# Tuning a minibinder against a Bacteroidales virulence protein

The target, a virulence protein from Bacteroidales, offers a surface built from helices, strands and the loops around them. Exposed aromatic and aliphatic side chains lie among charged ones, and a 65-residue minibinder stretches across them.

Target sequence: MSRGIITISETDAVTMPTAPVWMMQFEIADLFGVFSCNVRKAIRAIYKNNELNEADTMRYIRQPDGISYDVYNLELVIAIAFRICSKESALFRRFIINEISTTKRETPVTLFVSCGRSNNRWYS

Starting binder: SFYPTLEDIANMGNRPIPKELYDSKEEAFEAYVDDILDGFKLTKKQRKELVKLLRKKFDKLYDAQ

Computed backbone of the complex, before any changes:
């Protein structure tokens, strides 16, 4: 099973993979243009503060003929981006916000008939 | 397999070496190795082999700058 890796091109274009995001600490450091230790510190802080659940956001990869390592999902990569001060982290944060803002929403519309206010909009 | 081997890891990262942060090339190399290996779980044998491969990549990057 392949894993998705996010990259930023030399023209500052963010490329999202088609495969589910699972990135190693060093790959995240390379994405954001920082040292791997800065990424590790951010990861430790996120888990220590219970901002994200380790079991839901990390996997341990054991290879019989290779190196064992941890990989982190998109949710954690986004959380790290907000803790890192770099050009690349700022580009990535802006990209994510733009994707959310410009993604055509298929918001379920349920009309609530209730005492008080009627609302034909929900959150999902 | 799409997951990295030792050789794949040794060829990761083409970021410039920040020579100004270190007093010597060897100090820079030690920092380079520590940064790349951070987050990997290696046996002693695997670490020794990876460091040998990383020396080749590091010298190429450092000397080109």
């Amino acid at each position: 099973m392949s894993r998705g890796i996010i990259t930023i091109s030399e023209t500052d274009a963010v490329t999202m993979p088609t495969a589910p995001v699972w990135m190693m600490q060093f790959e995240i450091a390379d994405l954001f243009g920082v040292f791997s230790c800065n990424v590790r510190k951010a990861i430790r802080a996120i888990y220590k503060n219970n901002e994200l659940n380790e079991a839901d956001t990390m996997r341990y990869i054991r290879q019989p003929d290779g190196i064992s390592y941890d990989v982190y999902n998109l949710e954690l990569v986004i959380a790290i981006a907000f803790r890192i001060c770099s050009k690349e982290s700022a580009l990535f944060r802006r990209f994510i916000i733009n994707e959310i803002s410009t993604t055509k929403r298929e918001t379920p519309v349920t009309l609530f008939v209730s005492c008080g206010r009627s609302n034909n909009r929900w959150y999902s | 397999s799409f997951y990295p081997t030792l050789e794949d890891i040794a060829n990761m990262g083409n970021r410039p070496i920040p020579k100004e942060l270190y007093d010597s090339k060897e100090e820079a190399f030690e920092a380079y190795v520590d940064d790349i290996l951070d987050g990997f779980k290696l046996t002693k044998k695997q670490r020794k082999e990876l460091v040998k491969l990383l020396r080749k990549k590091f010298d190429k990057l450092y000397d080109a700058q």

Every structure and binding effect here is a computed prediction, not a laboratory measurement. Each round applies one or two changes to the binder, always starting from the best design so far and being compared with it.

## Round 1: I9K

Binder I9, in the first helix, rests against target I67. With lysine there, the modelled interface deteriorates, and I9 stays. The variant cannot be placed reliably on the target, but a charge is probably a poor partner for the nonpolar I67.

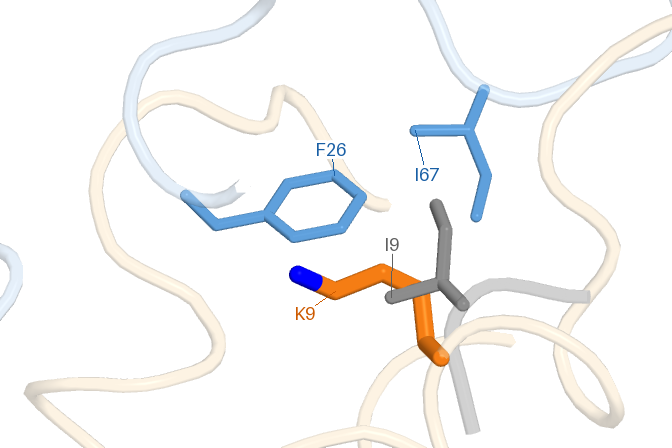
I9K near target F26 and I67, with the old side chain gray, the new one orange and target residues blue. Here and below, any dashes link polar atoms that lie close in one sampled model; the text counts only contacts that most of the models share.

## Round 2: L6F and F40D

Binder L6, in the first helix, also touches target I67, while loop residue F40 lies against target M24, I67 and Y69. The modelled interface deteriorates, and both changes are dropped. No dependable pose emerges. Aspartate on that greasy patch is a plausible cause, though the bulkier F6 could contribute.

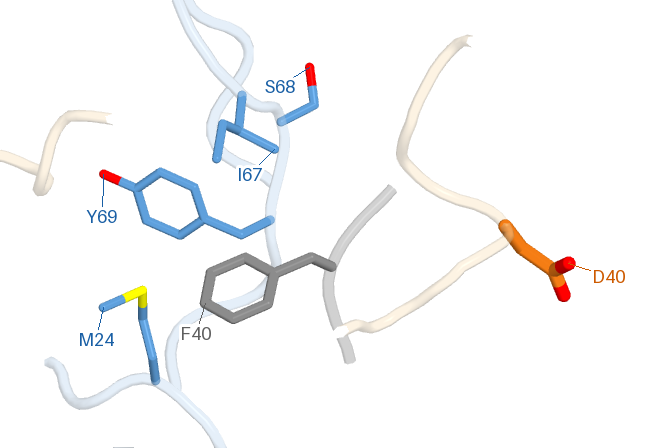
F40D laid onto the earlier design's pose, with target M24, I67, S68 and Y69.

## Round 3: S1N

The binder's first residue, a serine with no steady target contact, becomes asparagine. The modelled interface improves greatly, and N1 is carried forward. It only grazes target S2, while binder Y3 gains contact with target P64 and binder K41 loses its packing against target S68. These small shifts do not explain so large a gain.

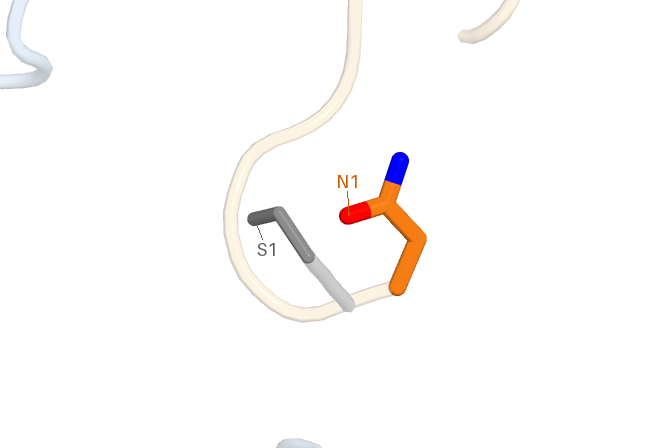
S1N, with the old binder laid onto the new pose.

## Round 4: R15K and K41Y

Both positions sit in binder loops. R15 touches target F26 and hydrogen-bonds to the backbone of target V34, while K41 pairs backbone to backbone with target S68. Together the changes improve the modelled interface and are kept.

K15 forms a salt bridge with target D30. Y41 retains the backbone bond, spreads over target Y60, S68, Y69 and D70, and hydrogen-bonds to D70. Either the charge pairing or the broad ring could be responsible.

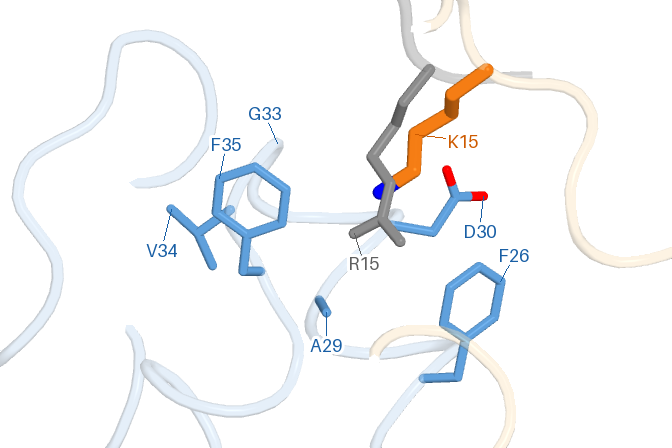
R15K beside target F26, D30 and V34.

## Round 5: I36L

In the second helix, binder I36 leans on target F26. Leucine leaves the modelled interface about the same, so I36 remains. L36 meets the same ring, suggesting that either hydrophobic shape fits.

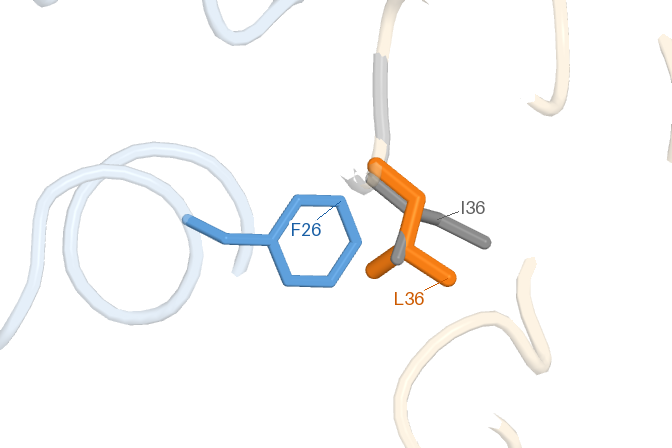
I36L next to target F26.

## Round 6: L54F

Binder L54, in the third helix, has no lasting contact with the target. With phenylalanine the modelled interface improves, giving a new best design so far. F54 makes no steady target contact either, so the contacts offer no explanation. Altered packing within the binder is one possibility.

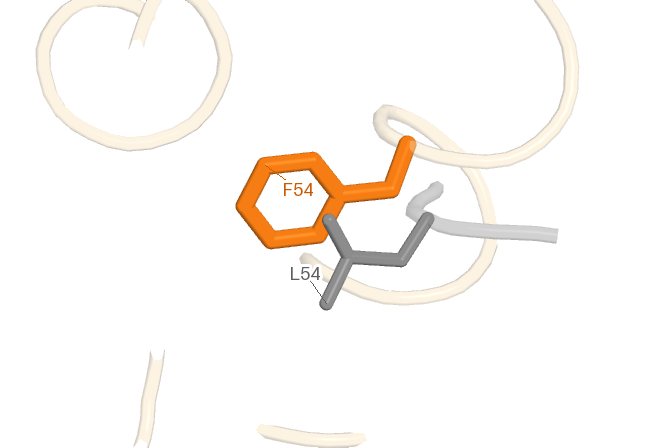
L54F, with no target residue close enough to show.

## Round 7: Y3H and Y41N

Binder loop residue Y3 touches target I61 and Q63, and Y41 covers target Y60 and S68 through D70. Replacing both tyrosines makes the modelled interface deteriorate, so they stay. H3 retains only target Q63, and N41 only target S68, backbone bond included. Lost packing at either site may be the cost.

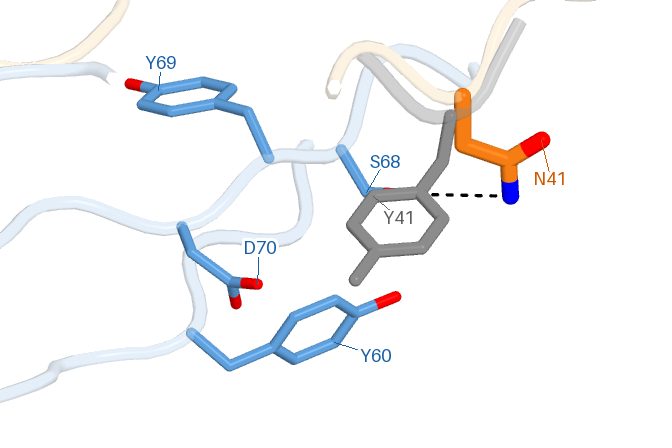
Y41N with target Y60, S68, Y69 and D70.

## Round 8: K15R and D35E

Binder K15 pairs with target D30. D35, in the second helix, touches target F35 and hydrogen-bonds to both the backbone and side chain of target S36. The modelled interface deteriorates, and neither change is kept.

R15 preserves the salt bridge and reaches the backbone of target V34. E35 touches target F26, F35 and S36 but loses part of the hydrogen bonding to S36, perhaps because its extra carbon upsets a close fit.

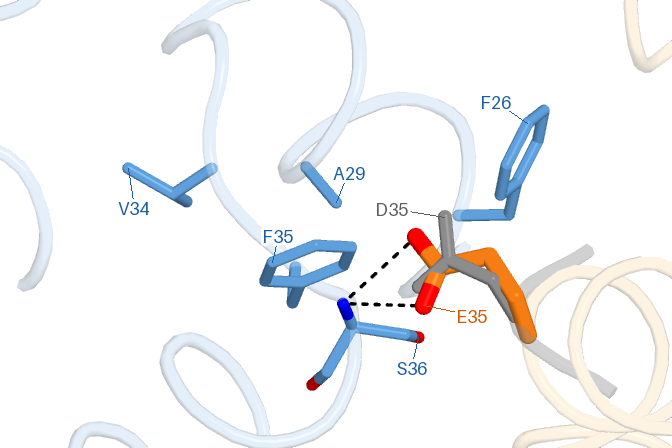
D35E among target F26, F35 and S36.

## Round 9: K15R and Y41S

Binder K15, the partner of target D30, again becomes arginine, while serine replaces the ring lying over target Y60 and S68 through D70. The modelled interface improves, and both changes enter the best design so far.

R15 now bridges target D30 and E88, bonds to the D30 backbone and touches target G33. S41 keeps just the backbone bond to target S68, so the ring is dispensable here. Arginine's broad charged tip may help by engaging both acids, but the previous round shows that it does not guarantee a gain.

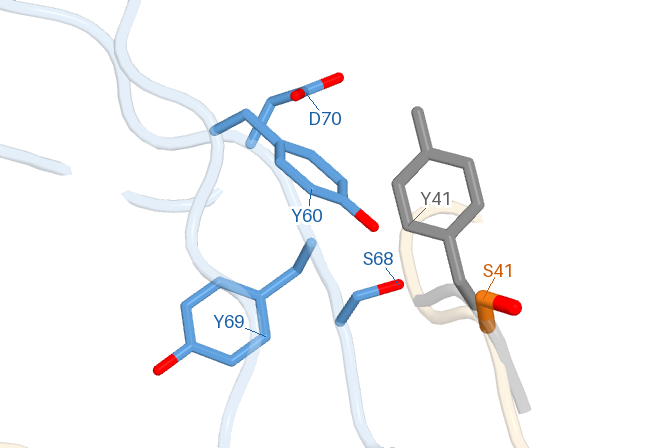
Y41S with target Y60, S68, Y69 and D70.

## Round 10: I36Q

Glutamine replaces binder I36, the helical residue resting on target F26. The modelled interface deteriorates sharply, and isoleucine stays. Q36 hardly reaches the ring, and binder R15 loses target E88. Since leucine is tolerated, this site appears to need a nonpolar side chain.

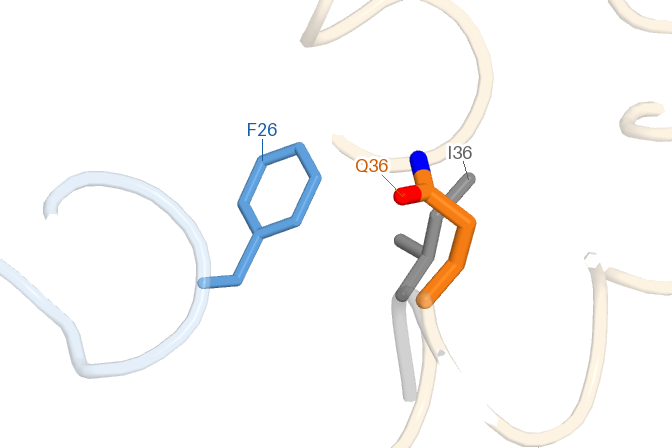
I36Q next to target F26.

## Round 11: P18I and L21Y

In a binder loop, P18 brushes target F35 and L21 sits against it. This pair is discarded because the modelled interface deteriorates. Y21 still meets F35, I18 has no steady contact, and binder R15 loses target E88. Removing proline's rigidity or adding tyrosine's bulk may shift the loop.

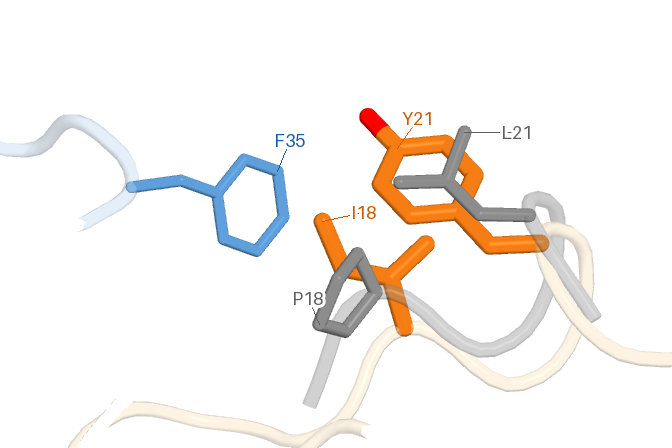
P18I and L21Y around target F35.

## Round 12: G13F and S41R

Binder loop residue G13 skims target F26, and S41 holds the backbone bond to target S68. A large deterioration of the modelled interface follows, and neither change survives.

Locally, contacts grow: F13 lies on target F26, while R41 touches target Y60 and S68 and forms a salt bridge with target D70. However, binder P4 loses target M24 and binder R15 loses target E88. The loop may need glycine's flexibility, although the two changes cannot be separated.

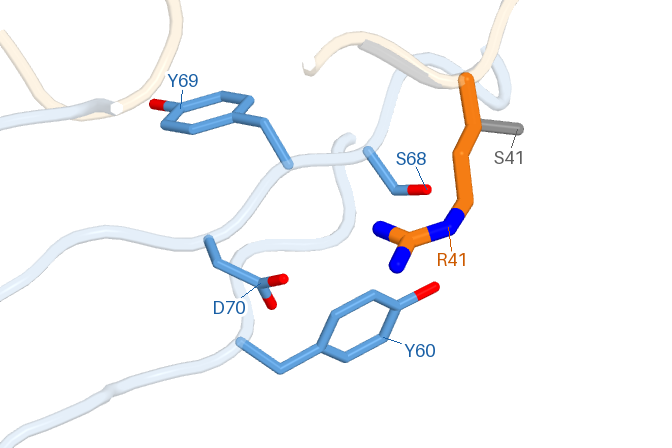
S41R with target Y60, S68, Y69 and D70.

## Round 13: L42A

Binder loop residue L42 nestles against target I67. Trimmed to alanine, it makes the modelled interface deteriorate, so leucine is retained. A42 scarcely touches I67, and binder P4 loses contacts with target M24 and Q63. A methyl group is probably too short to cover this spot.

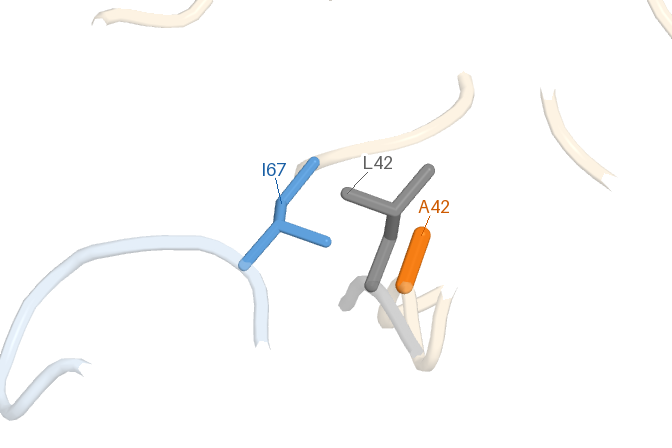
L42A beside target I67.

## Round 14: F2Y and M12I

In the binder's loops, F2 touches target M1 and S2, and M12 spans target M24 and F26. The modelled interface deteriorates markedly, and both changes are dropped. Y2 only grazes target M1, I12 keeps target F26 alone, and binder F40 loses target I67. Isoleucine may lack methionine's reach, though tyrosine's added hydroxyl could also matter.

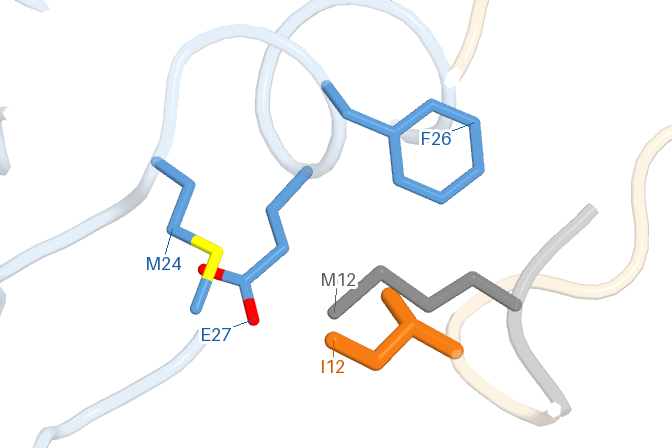
M12I with target M24, F26 and E27.

## Round 15: S41H and Q46N

Binder S41 bonds to the backbone of target S68. Q46, in the third helix, touches target I67 and bonds to the backbone of target D65. The modelled interface is essentially unchanged, so the best design so far stands.

H41 keeps its backbone bond and adds packing against S68, while N46 trades I67 for a bond to the backbone of target G66. Gains and losses may cancel.

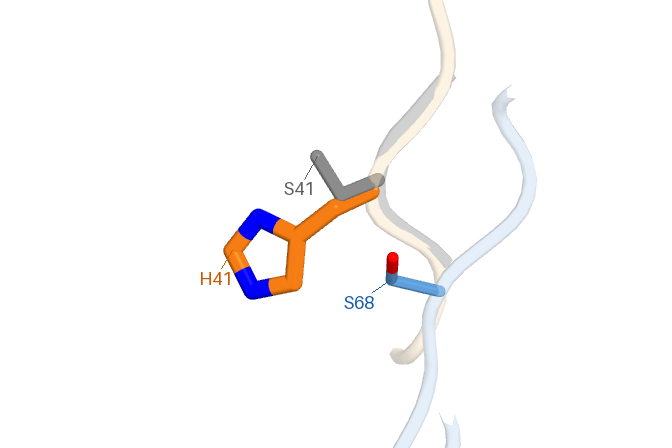
S41H beside target S68.

## Round 16: R15N

Asparagine replaces binder R15, which bridges target D30 and E88. The modelled interface deteriorates severely, and arginine stays. N15 makes only glancing contact with target A29, D30 and G33. It is short and neutral, so the lost salt bridges are the likely cause.

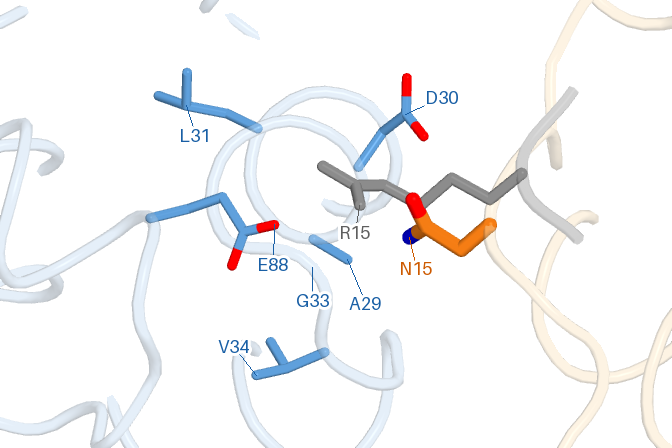
R15N among target A29, D30, G33 and E88.

## Round 17: P4N

Binder P4, in the opening loop, sits against target M24 and Y69, and its backbone bonds to target Q63. With asparagine, the modelled interface deteriorates steeply, so proline remains. N4 merely brushes Q63. Proline probably supplies both a nonpolar surface and a backbone held in a useful shape.

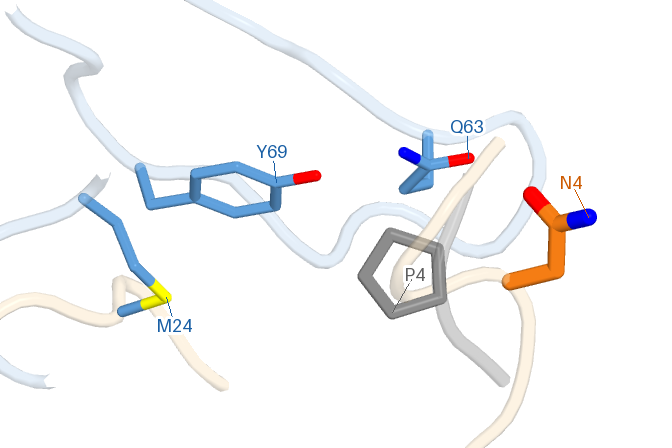
P4N with target M24, Q63 and Y69.

## The resulting design

The overall best is the design from round 9, whose modelled interface is confidently predicted and greatly improved over the start. It carries S1N, K41S and L54F, with position 15 back at arginine.

Final binder: NFYPTLEDIANMGNRPIPKELYDSKEEAFEAYVDDILDGFSLTKKQRKELVKLFRKKFDKLYDAQ

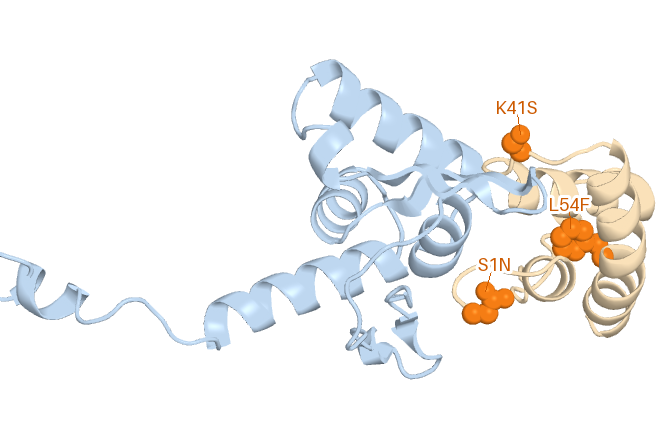
The final complex, with the target pale blue, the binder pale orange and side chains that differ from the start as orange spheres.

## What this target wants

The predictions favor nonpolar cover for target M24, F26, I67 and Y69. Single changes support proline at binder position 4, isoleucine at 9, isoleucine or leucine at 36, and leucine at 42. Binder M12 and F40 cover the same surface, though their evidence comes from paired changes.

Among polar contacts, the predictions favor a long positive side chain at binder position 15, where arginine can reach target D30 and E88. The best design also keeps binder D35 against target S36, and the untested binder D38 against target Q25 and R40. Binder position 41 bonds to target S68 through its backbone and accepts varied side chains. Binder N1 and F54 are favored for reasons the contacts leave unclear.

The predictions argue against putting polar or charged groups on the hydrophobic patch, shortening the side chains that cover it, or removing the charge at position 15. Extra local contacts are no assurance of a better modelled interface when established ones are lost elsewhere.